# Nanobody substitutions against a DUF4911 domain-containing protein

The target is a DUF4911 domain-containing protein from unclassified Caudoviricetes.

Target sequence: MLEFKIKCVRGRRMYKLFSFLREVLYGRGVISSTVIDWELGEITLSIFAPGEEETLTEEIKQYCEQHSSLTFLS

Starting nanobody, numbered sequentially: EVQLVESGGGLVRAGGSLRLSCAASLRSFSSGIKTMGWFRQDPGKEREFVAAIFWGDGGTSYPDSVKGRFTISKDNARNAVYLQMNNLKPEDTAVYYCAVDLGGGSPSDDDIYWGQGTQVTVSS

The predicted pose of the binder on its target:
């Protein structure tokens, strides 16, 4: 089980992040929990993805690196 | 071209219920919709997130302020979403906006479309 947090500018940026995370996790059949603090702009993910943890983590990190409004917080 | 048509707003007493509807008119592929949802706005403030539903698996998200009281649902055939709002409180008073994220996989965030809004007023 992996857990990590993403800091995001509030509003439509968080909505786009939600959309991206659901798409990438849904396509892999990943068991996850998502805690979203919409006021603070923080999303905490817990993922259970045996055999795919490094790949999913890298995809999510690269998405965050492509958006200046996002910060991957480990 | 995307057009969003919201309906279902109105005046209701505290404790009451309303159901909002939003239909997206798309000439392109229905696979263009990634997420639909609702935001709300008080005058002079930023739009506040209310609910979202992912088009793939129907996964939903809500802020704590509405969790347990509001339910978002979708109709894939109609490209529509609904927001069932129960146990309404005066602080739920706002203009409610439908939003659609078509998503292209691009780092750009310029493909969110908004409706014109529908007023919800909750009187005590």
């Amino acid at each position: 089980m992996l857990e990590f947090k993403i800091k995001c500018v509030r509003g439509r940026r968080m909505y786009k992040l939600f959309s991206f995370l659901r798409e990438v996790l849904y396509g892999r059949g990943v068991i996850s929990s998502t805690v979203i603090d919409w006021e603070l702009g923080e999303i905490t993910l817990s993922i259970f993805a045996p055999g795919e943890e490094e790949t999913l983590t890298e995809e999510i990190k690269q998405y965050c690196e492509q958006h200046s409004s996002l910060t991957f917080l480990s | 071209e995307v057009q969003l048509v919201e309906s279902g707003g109105g005046l209701v007493r505290a404790g009451g219920s309303l159901r909002l509807s939003c239909a997206a008119s798309l000439r392109s592929f229905s696979s263009g919709i990634k997420t639909m949802g609702w935001f709300r706005q008080d005058p002079g403030k930023e739009r506040e997130f209310v609910a979202a539903i992912f088009w793939g698996d129907g996964g939903t998200s809500y802020p704590d302020s509405v969790k347990g009281r509001f339910t978002i649902s979708k109709d894939n055939a109609r490209n529509a979403v609904y927001l069932q709002m129960n146990n309404l409180k005066p602080e739920d008073t706002a203009v409610y906006y439908c939003a659609v994220d078509l998503g292209g996989g691009s780092p750009s965030d310029d493909d969110i479309y908004w409706g014109q809004g529908t007023q919800v007023t909750v009187s005590s």

All structures and outcomes here are computed predictions, not assay measurements.

## Leucine in place of Pro107

Q: How does this CDR3 mutant compare with the starting binder, the first baseline?

A: The substitution is predicted to be tolerated, and the baseline stays. Proline touches the target's His67, while leucine also reaches Arg13, Lys16, Tyr63 and Leu70. Several binder contacts with the target's Tyr15 disappear, perhaps offsetting that gain.

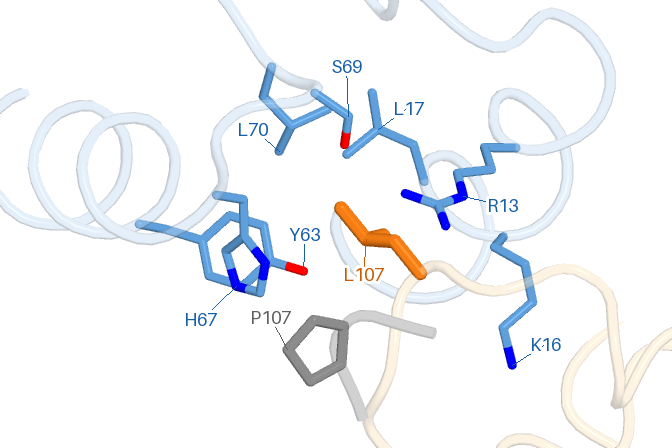
Leucine in place of Pro107 near the target's Arg13, Lys16 and His67, with the old side chain gray, the new orange and target residues blue. In every panel, a dashed line is a polar contact in that particular model; only those that persist from model to model count as bonds in the text.

## Phenylalanine in place of Lys34

Q: What follows when CDR1 trades this charge for a ring?

A: Computed binding goes up, making this mutant the baseline. Lysine's salt bridge with the target's Glu23 is lost, and phenylalanine makes no lasting contact. The binder's neighboring Ile33 now lies against Glu23 and Tyr26, so the benefit may come from resettling the loop.

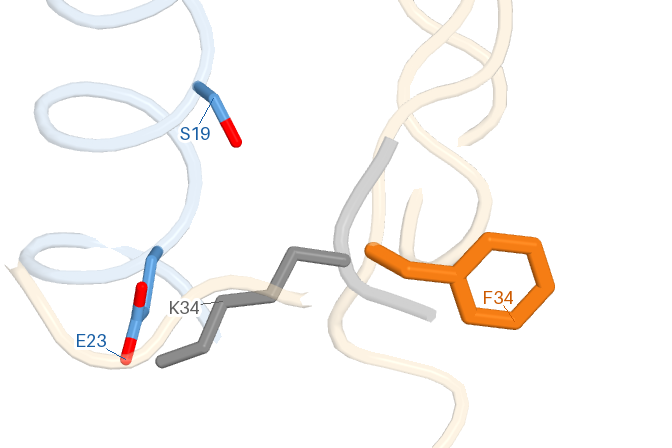
Phenylalanine in place of Lys34, with the target's Ser19 and Glu23.

## Glutamine in place of Ser108, serine in place of Asp109

Q: How do these adjacent CDR3 substitutions fare?

A: The mutant ranks lower and is dropped. Ser108 only grazes the target, whereas glutamine hydrogen-bonds to its His67. Position 109 exchanges a salt bridge with the target's Arg12 for a hydrogen bond to Lys16. The lost charge pair may matter, but the two effects cannot be separated.

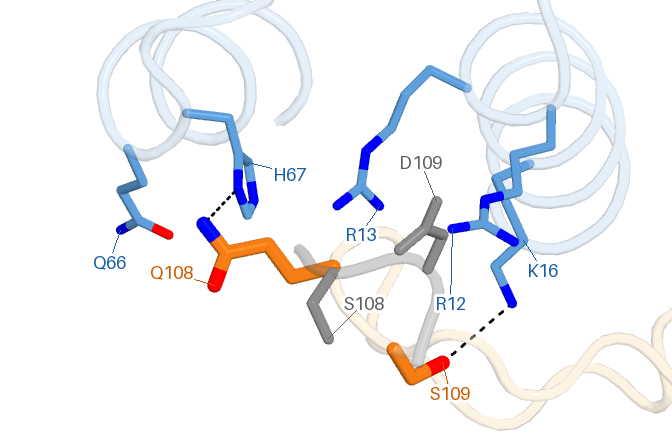
Glutamine in place of Ser108 and serine in place of Asp109, with the target's Arg12, Arg13, Lys16 and His67.

## Histidine in place of Ile33

Q: What does a polar ring do at this CDR1 position?

A: Predicted binding is weaker, so isoleucine stays. It rests against the target's Glu23 and Tyr26, while histidine keeps only Tyr26. A branched, nonpolar side chain probably fits this surface better.

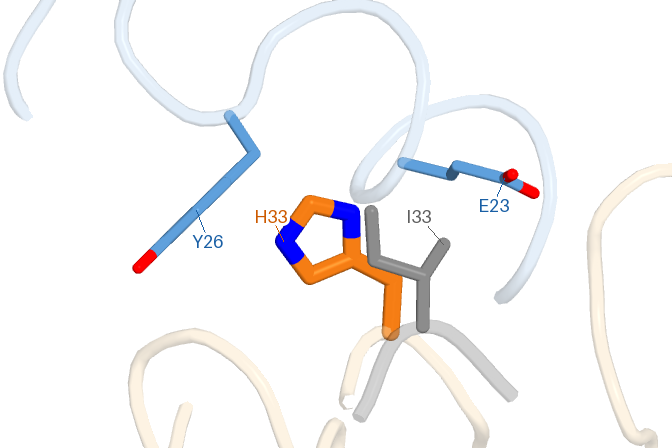
Histidine in place of Ile33, with the target's Glu23 and Tyr26.

## Arginine in place of Asp109

Q: What is the effect of reversing this CDR3 charge?

A: The reversal is computed to be unfavorable and is discarded. Aspartate pairs with the target's Arg12, but arginine only brushes Arg13 and Lys16. This positive patch seems to prefer an acid, consistent with the serine-containing mutant.

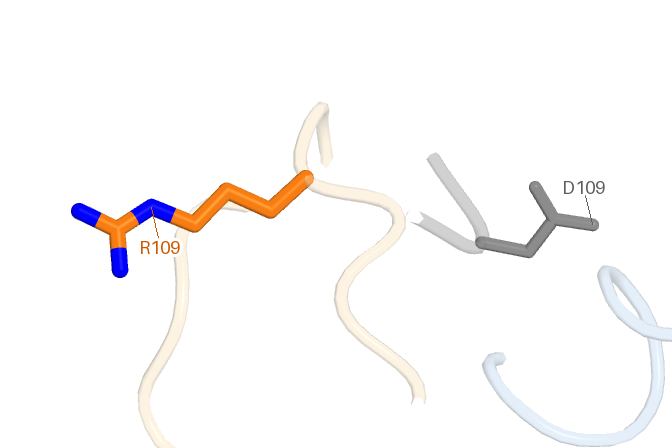
Arginine in place of Asp109, with no target residue near enough to draw.

## Aspartate in place of Gly56, threonine in place of Asp109

Q: How do these CDR2 and CDR3 substitutions perform together?

A: The pair is predicted to be severely damaging, and the baseline stands. In the baseline, Gly56 skims the target's Tyr26 and Asp109 pairs with Arg12. The mutant has no reliable pose, so either substitution could be responsible.

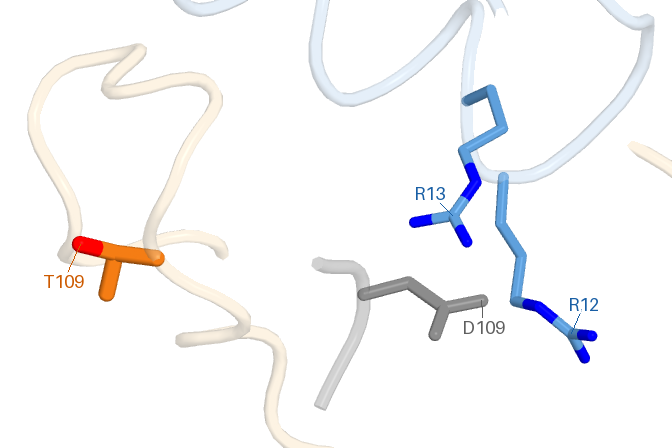
Threonine in place of Asp109, overlaid on the earlier pose beside the target's Arg12 and Arg13.

## Leucine in place of Thr35, arginine in place of Gly105

Q: What comes of larger side chains in CDR1 and CDR3?

A: Predicted binding is stronger, and both enter the baseline. Leucine gives up threonine's hydrogen bonds to the target's Tyr15 and Ser19 but packs against Tyr15, Phe18 and Ser19. Where glycine hardly reaches the target, arginine lies along its Phe20 and Val24 and forms a salt bridge with Glu59. Either or both could supply the gain.

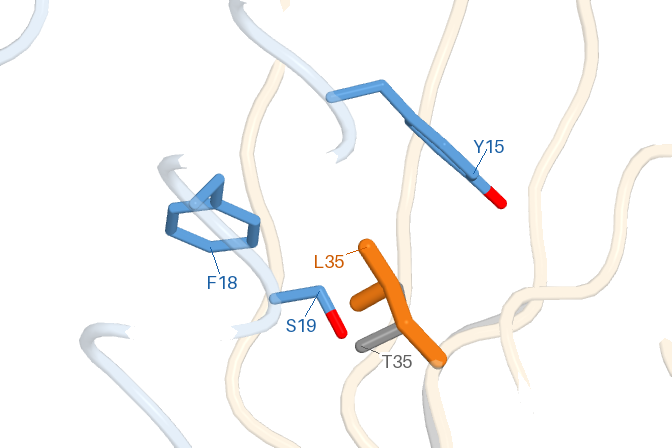
Leucine in place of Thr35, with the target's Tyr15, Phe18 and Ser19.

## Tyrosine in place of Asp101, isoleucine in place of Ser106

Q: How does CDR3 respond to two bulkier residues?

A: Computed binding goes down sharply, and neither is kept. Asp101 forms a salt bridge with the target's Lys16 and a hydrogen bond with Ser19, while Ser106 makes only glancing contact. Losing the acid is a plausible cause, but no dependable pose emerges and the substitutions arrive together.

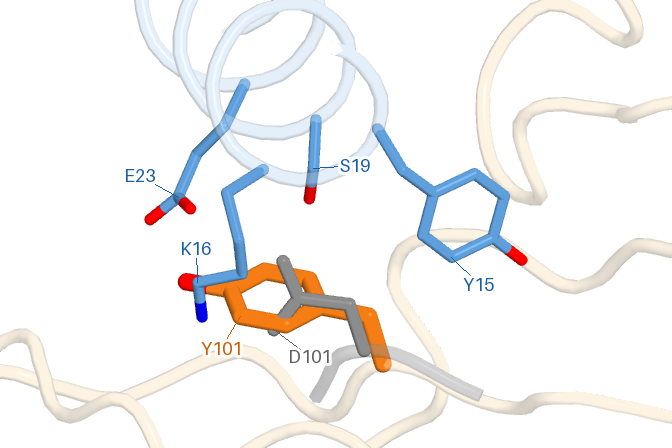
Tyrosine in place of Asp101, overlaid on the earlier pose near the target's Lys16 and Ser19.

## Proline in place of Ile112

Q: What does proline do late in CDR3?

A: This mutant ranks far lower and is set aside. Isoleucine packs against the target's Arg12 and Lys16, and the mutant yields no trustworthy pose. Proline may remove that packing or distort the loop's backbone.

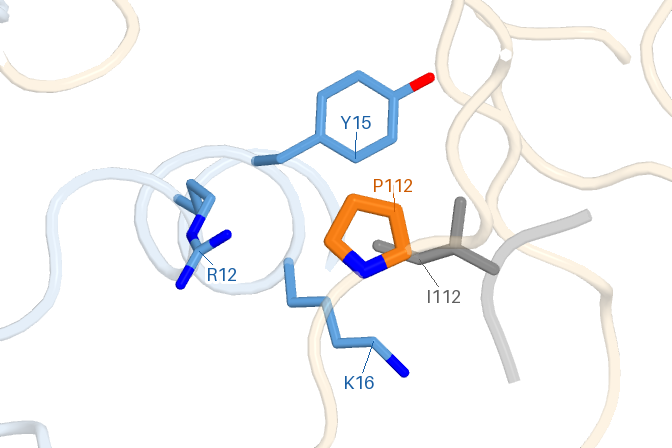
Proline in place of Ile112, with the target's Arg12, Tyr15 and Lys16.

## Asparagine in place of Asp101

Q: What happens when this CDR3 acid becomes an amide?

A: Predicted binding is much weaker, so aspartate remains. Asparagine keeps the hydrogen bond to the target's Ser19 but loses the salt bridge with Lys16. Since the two side chains are similar in shape, charge is probably what counts.

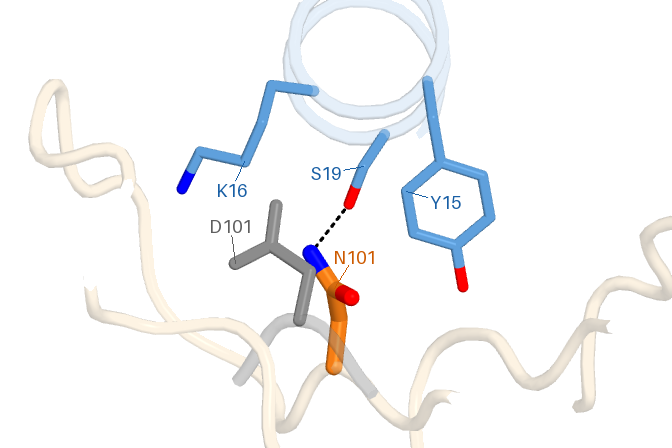
Asparagine in place of Asp101, with the target's Tyr15, Lys16 and Ser19.

## Tyrosine in place of Asp101

Q: How does this CDR3 substitution fare alone?

A: It is computed to be highly unfavorable and is not retained. No reliable pose forms. Like asparagine, tyrosine lacks the charge to pair with the target's Lys16, and it could account for the earlier double mutant's decline without Ile106.

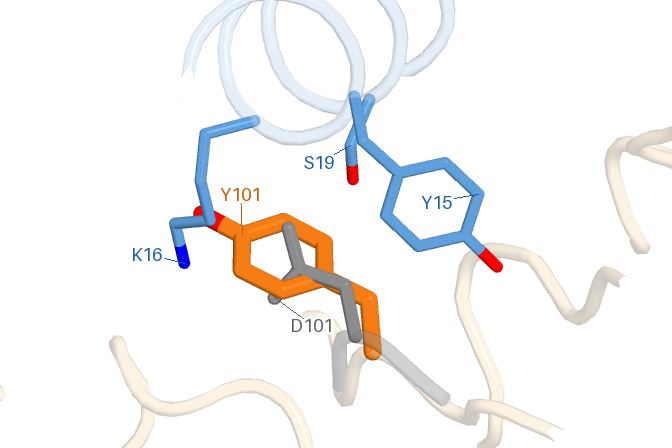
Tyrosine in place of Asp101, overlaid on the earlier pose by the target's Tyr15, Lys16 and Ser19.

## Glycine in place of Arg105, valine in place of Ile112

Q: What results from shortening two CDR3 side chains?

A: Computed binding goes down steeply, leaving the baseline unchanged. Glycine removes the side chain that reaches the target's Phe20, Val24 and Glu59, and valine trims the one against Arg12 and Lys16. The pose is uncertain, and each substitution's share is unknown.

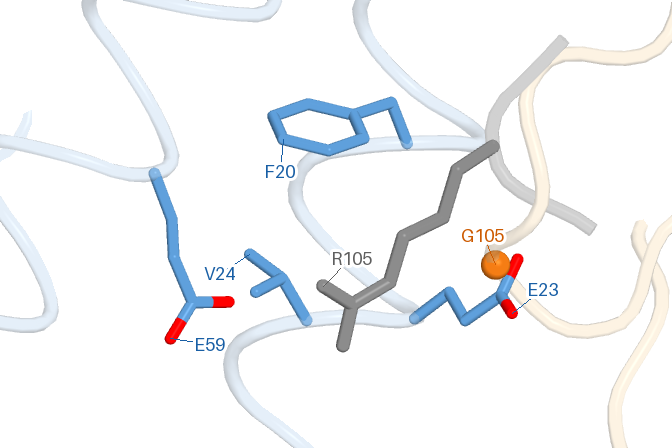
Glycine in place of Arg105, overlaid on the earlier pose near the target's Phe20, Val24 and Glu59.

## Leucine in place of Phe54

Q: How does an aliphatic side chain compare with this CDR2 ring?

A: Leucine is predicted to be very damaging, so phenylalanine stays. The ring lies against the target's Arg22, Glu23 and Tyr26, whereas the mutant has no credible pose. The site may need a broad, flat surface beyond mere hydrophobicity.

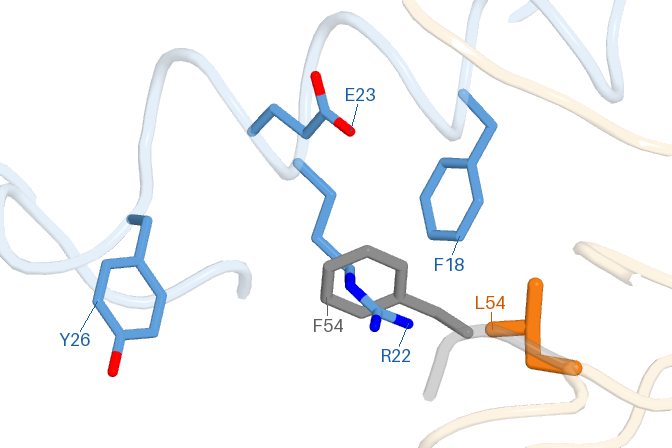
Leucine in place of Phe54, with the target's Arg22, Glu23 and Tyr26.

## Proline in place of Gly56, tyrosine in place of Asp111

Q: Where does this CDR2 and CDR3 combination rank?

A: It ranks much lower and is not carried forward. Proline touches the target's Tyr26 but loses glycine's backbone hydrogen bond to it. Tyrosine gives up the salt bridge with the target's Lys16 and finds no stable partner. The binder's Asp57 also parts from the target's Arg22. Any of these losses could contribute.

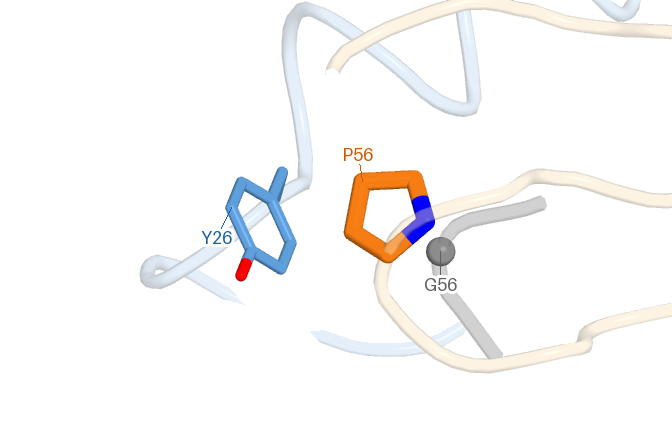
Proline in place of Gly56, with the target's Tyr26.

## Tyrosine in place of Asp101, tyrosine in place of Pro107

Q: What do two tyrosines do in CDR3?

A: Predicted binding is far weaker, and both are discarded. In the baseline, Asp101 engages the target's Lys16 and Ser19, and Pro107 touches Gln66 and His67. The mutant cannot be placed reliably. Tyr101 alone behaves similarly, so little is learned about Tyr107.

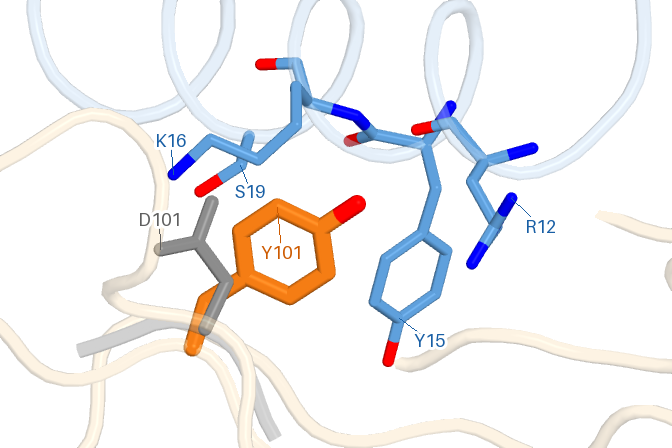
Tyrosine in place of Asp101, overlaid on the earlier pose among the target's Arg12, Tyr15, Lys16 and Ser19.

## Phenylalanine in place of Gly59

Q: What does adding a ring here in CDR2 do?

A: The substitution is predicted to be advantageous and joins the baseline. Glycine scarcely meets the target's Arg22, while phenylalanine packs against Phe18, Arg22 and Thr34. Covering this surface apparently outweighs a lost salt bridge between the binder's Asp109 and the target's Arg12; Asp109 still pairs with Arg13.

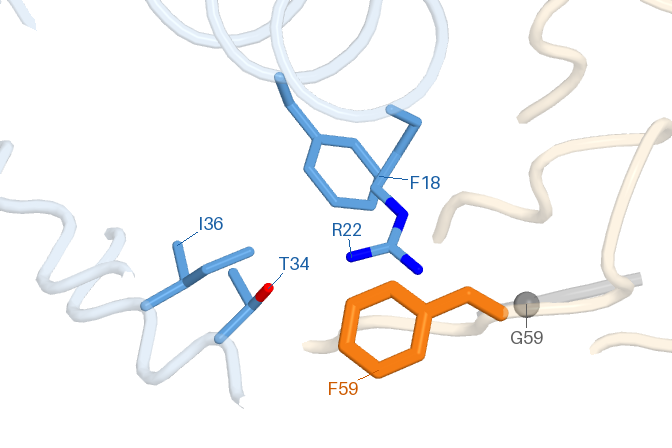
Phenylalanine in place of Gly59, with the target's Phe18, Arg22, Thr34 and Ile36.

## What the target wants

The best design carries Phe34, Leu35, Phe59 and Arg105. It ranks far higher than the start, with a confidently predicted interface.

Final sequence: EVQLVESGGGLVRAGGSLRLSCAASLRSFSSGIFLMGWFRQDPGKEREFVAAIFWGDGFTSYPDSVKGRFTISKDNARNAVYLQMNNLKPEDTAVYYCAVDLGGRSPSDDDIYWGQGTQVTVSS

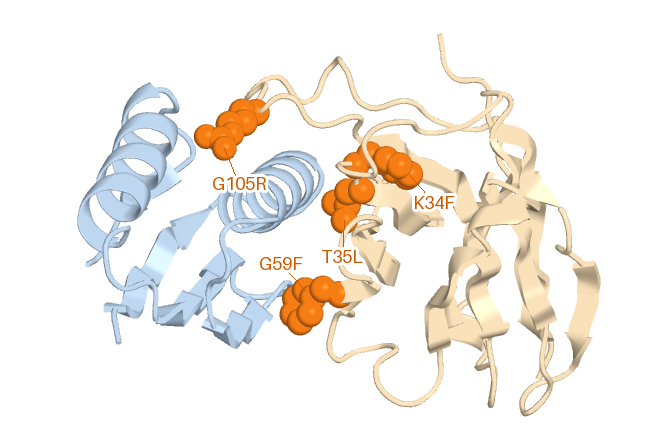
The final complex, with the target pale blue, the binder pale orange and side chains differing from the start as orange spheres.

The predictions favor binder acids facing the target's basic patch: Asp101 above all, paired with Lys16, and Asp109 near Arg12 and Arg13. Asp111 also pairs with Lys16, though it is never changed alone.

They favor nonpolar packing along the same target helix, with aromatic rings at binder positions 54 and 59 and isoleucine at 33 and 112. Leu35 against the target's Tyr15 and Phe18, and Arg105 reaching its Glu23 and Glu59, are supported as a pair. Phe34 seems to help indirectly, and position 107 tolerates leucine.

The predictions argue against neutralizing binder position 101, reversing the charge at 109, or placing histidine at 33, leucine at 54 or proline at 112.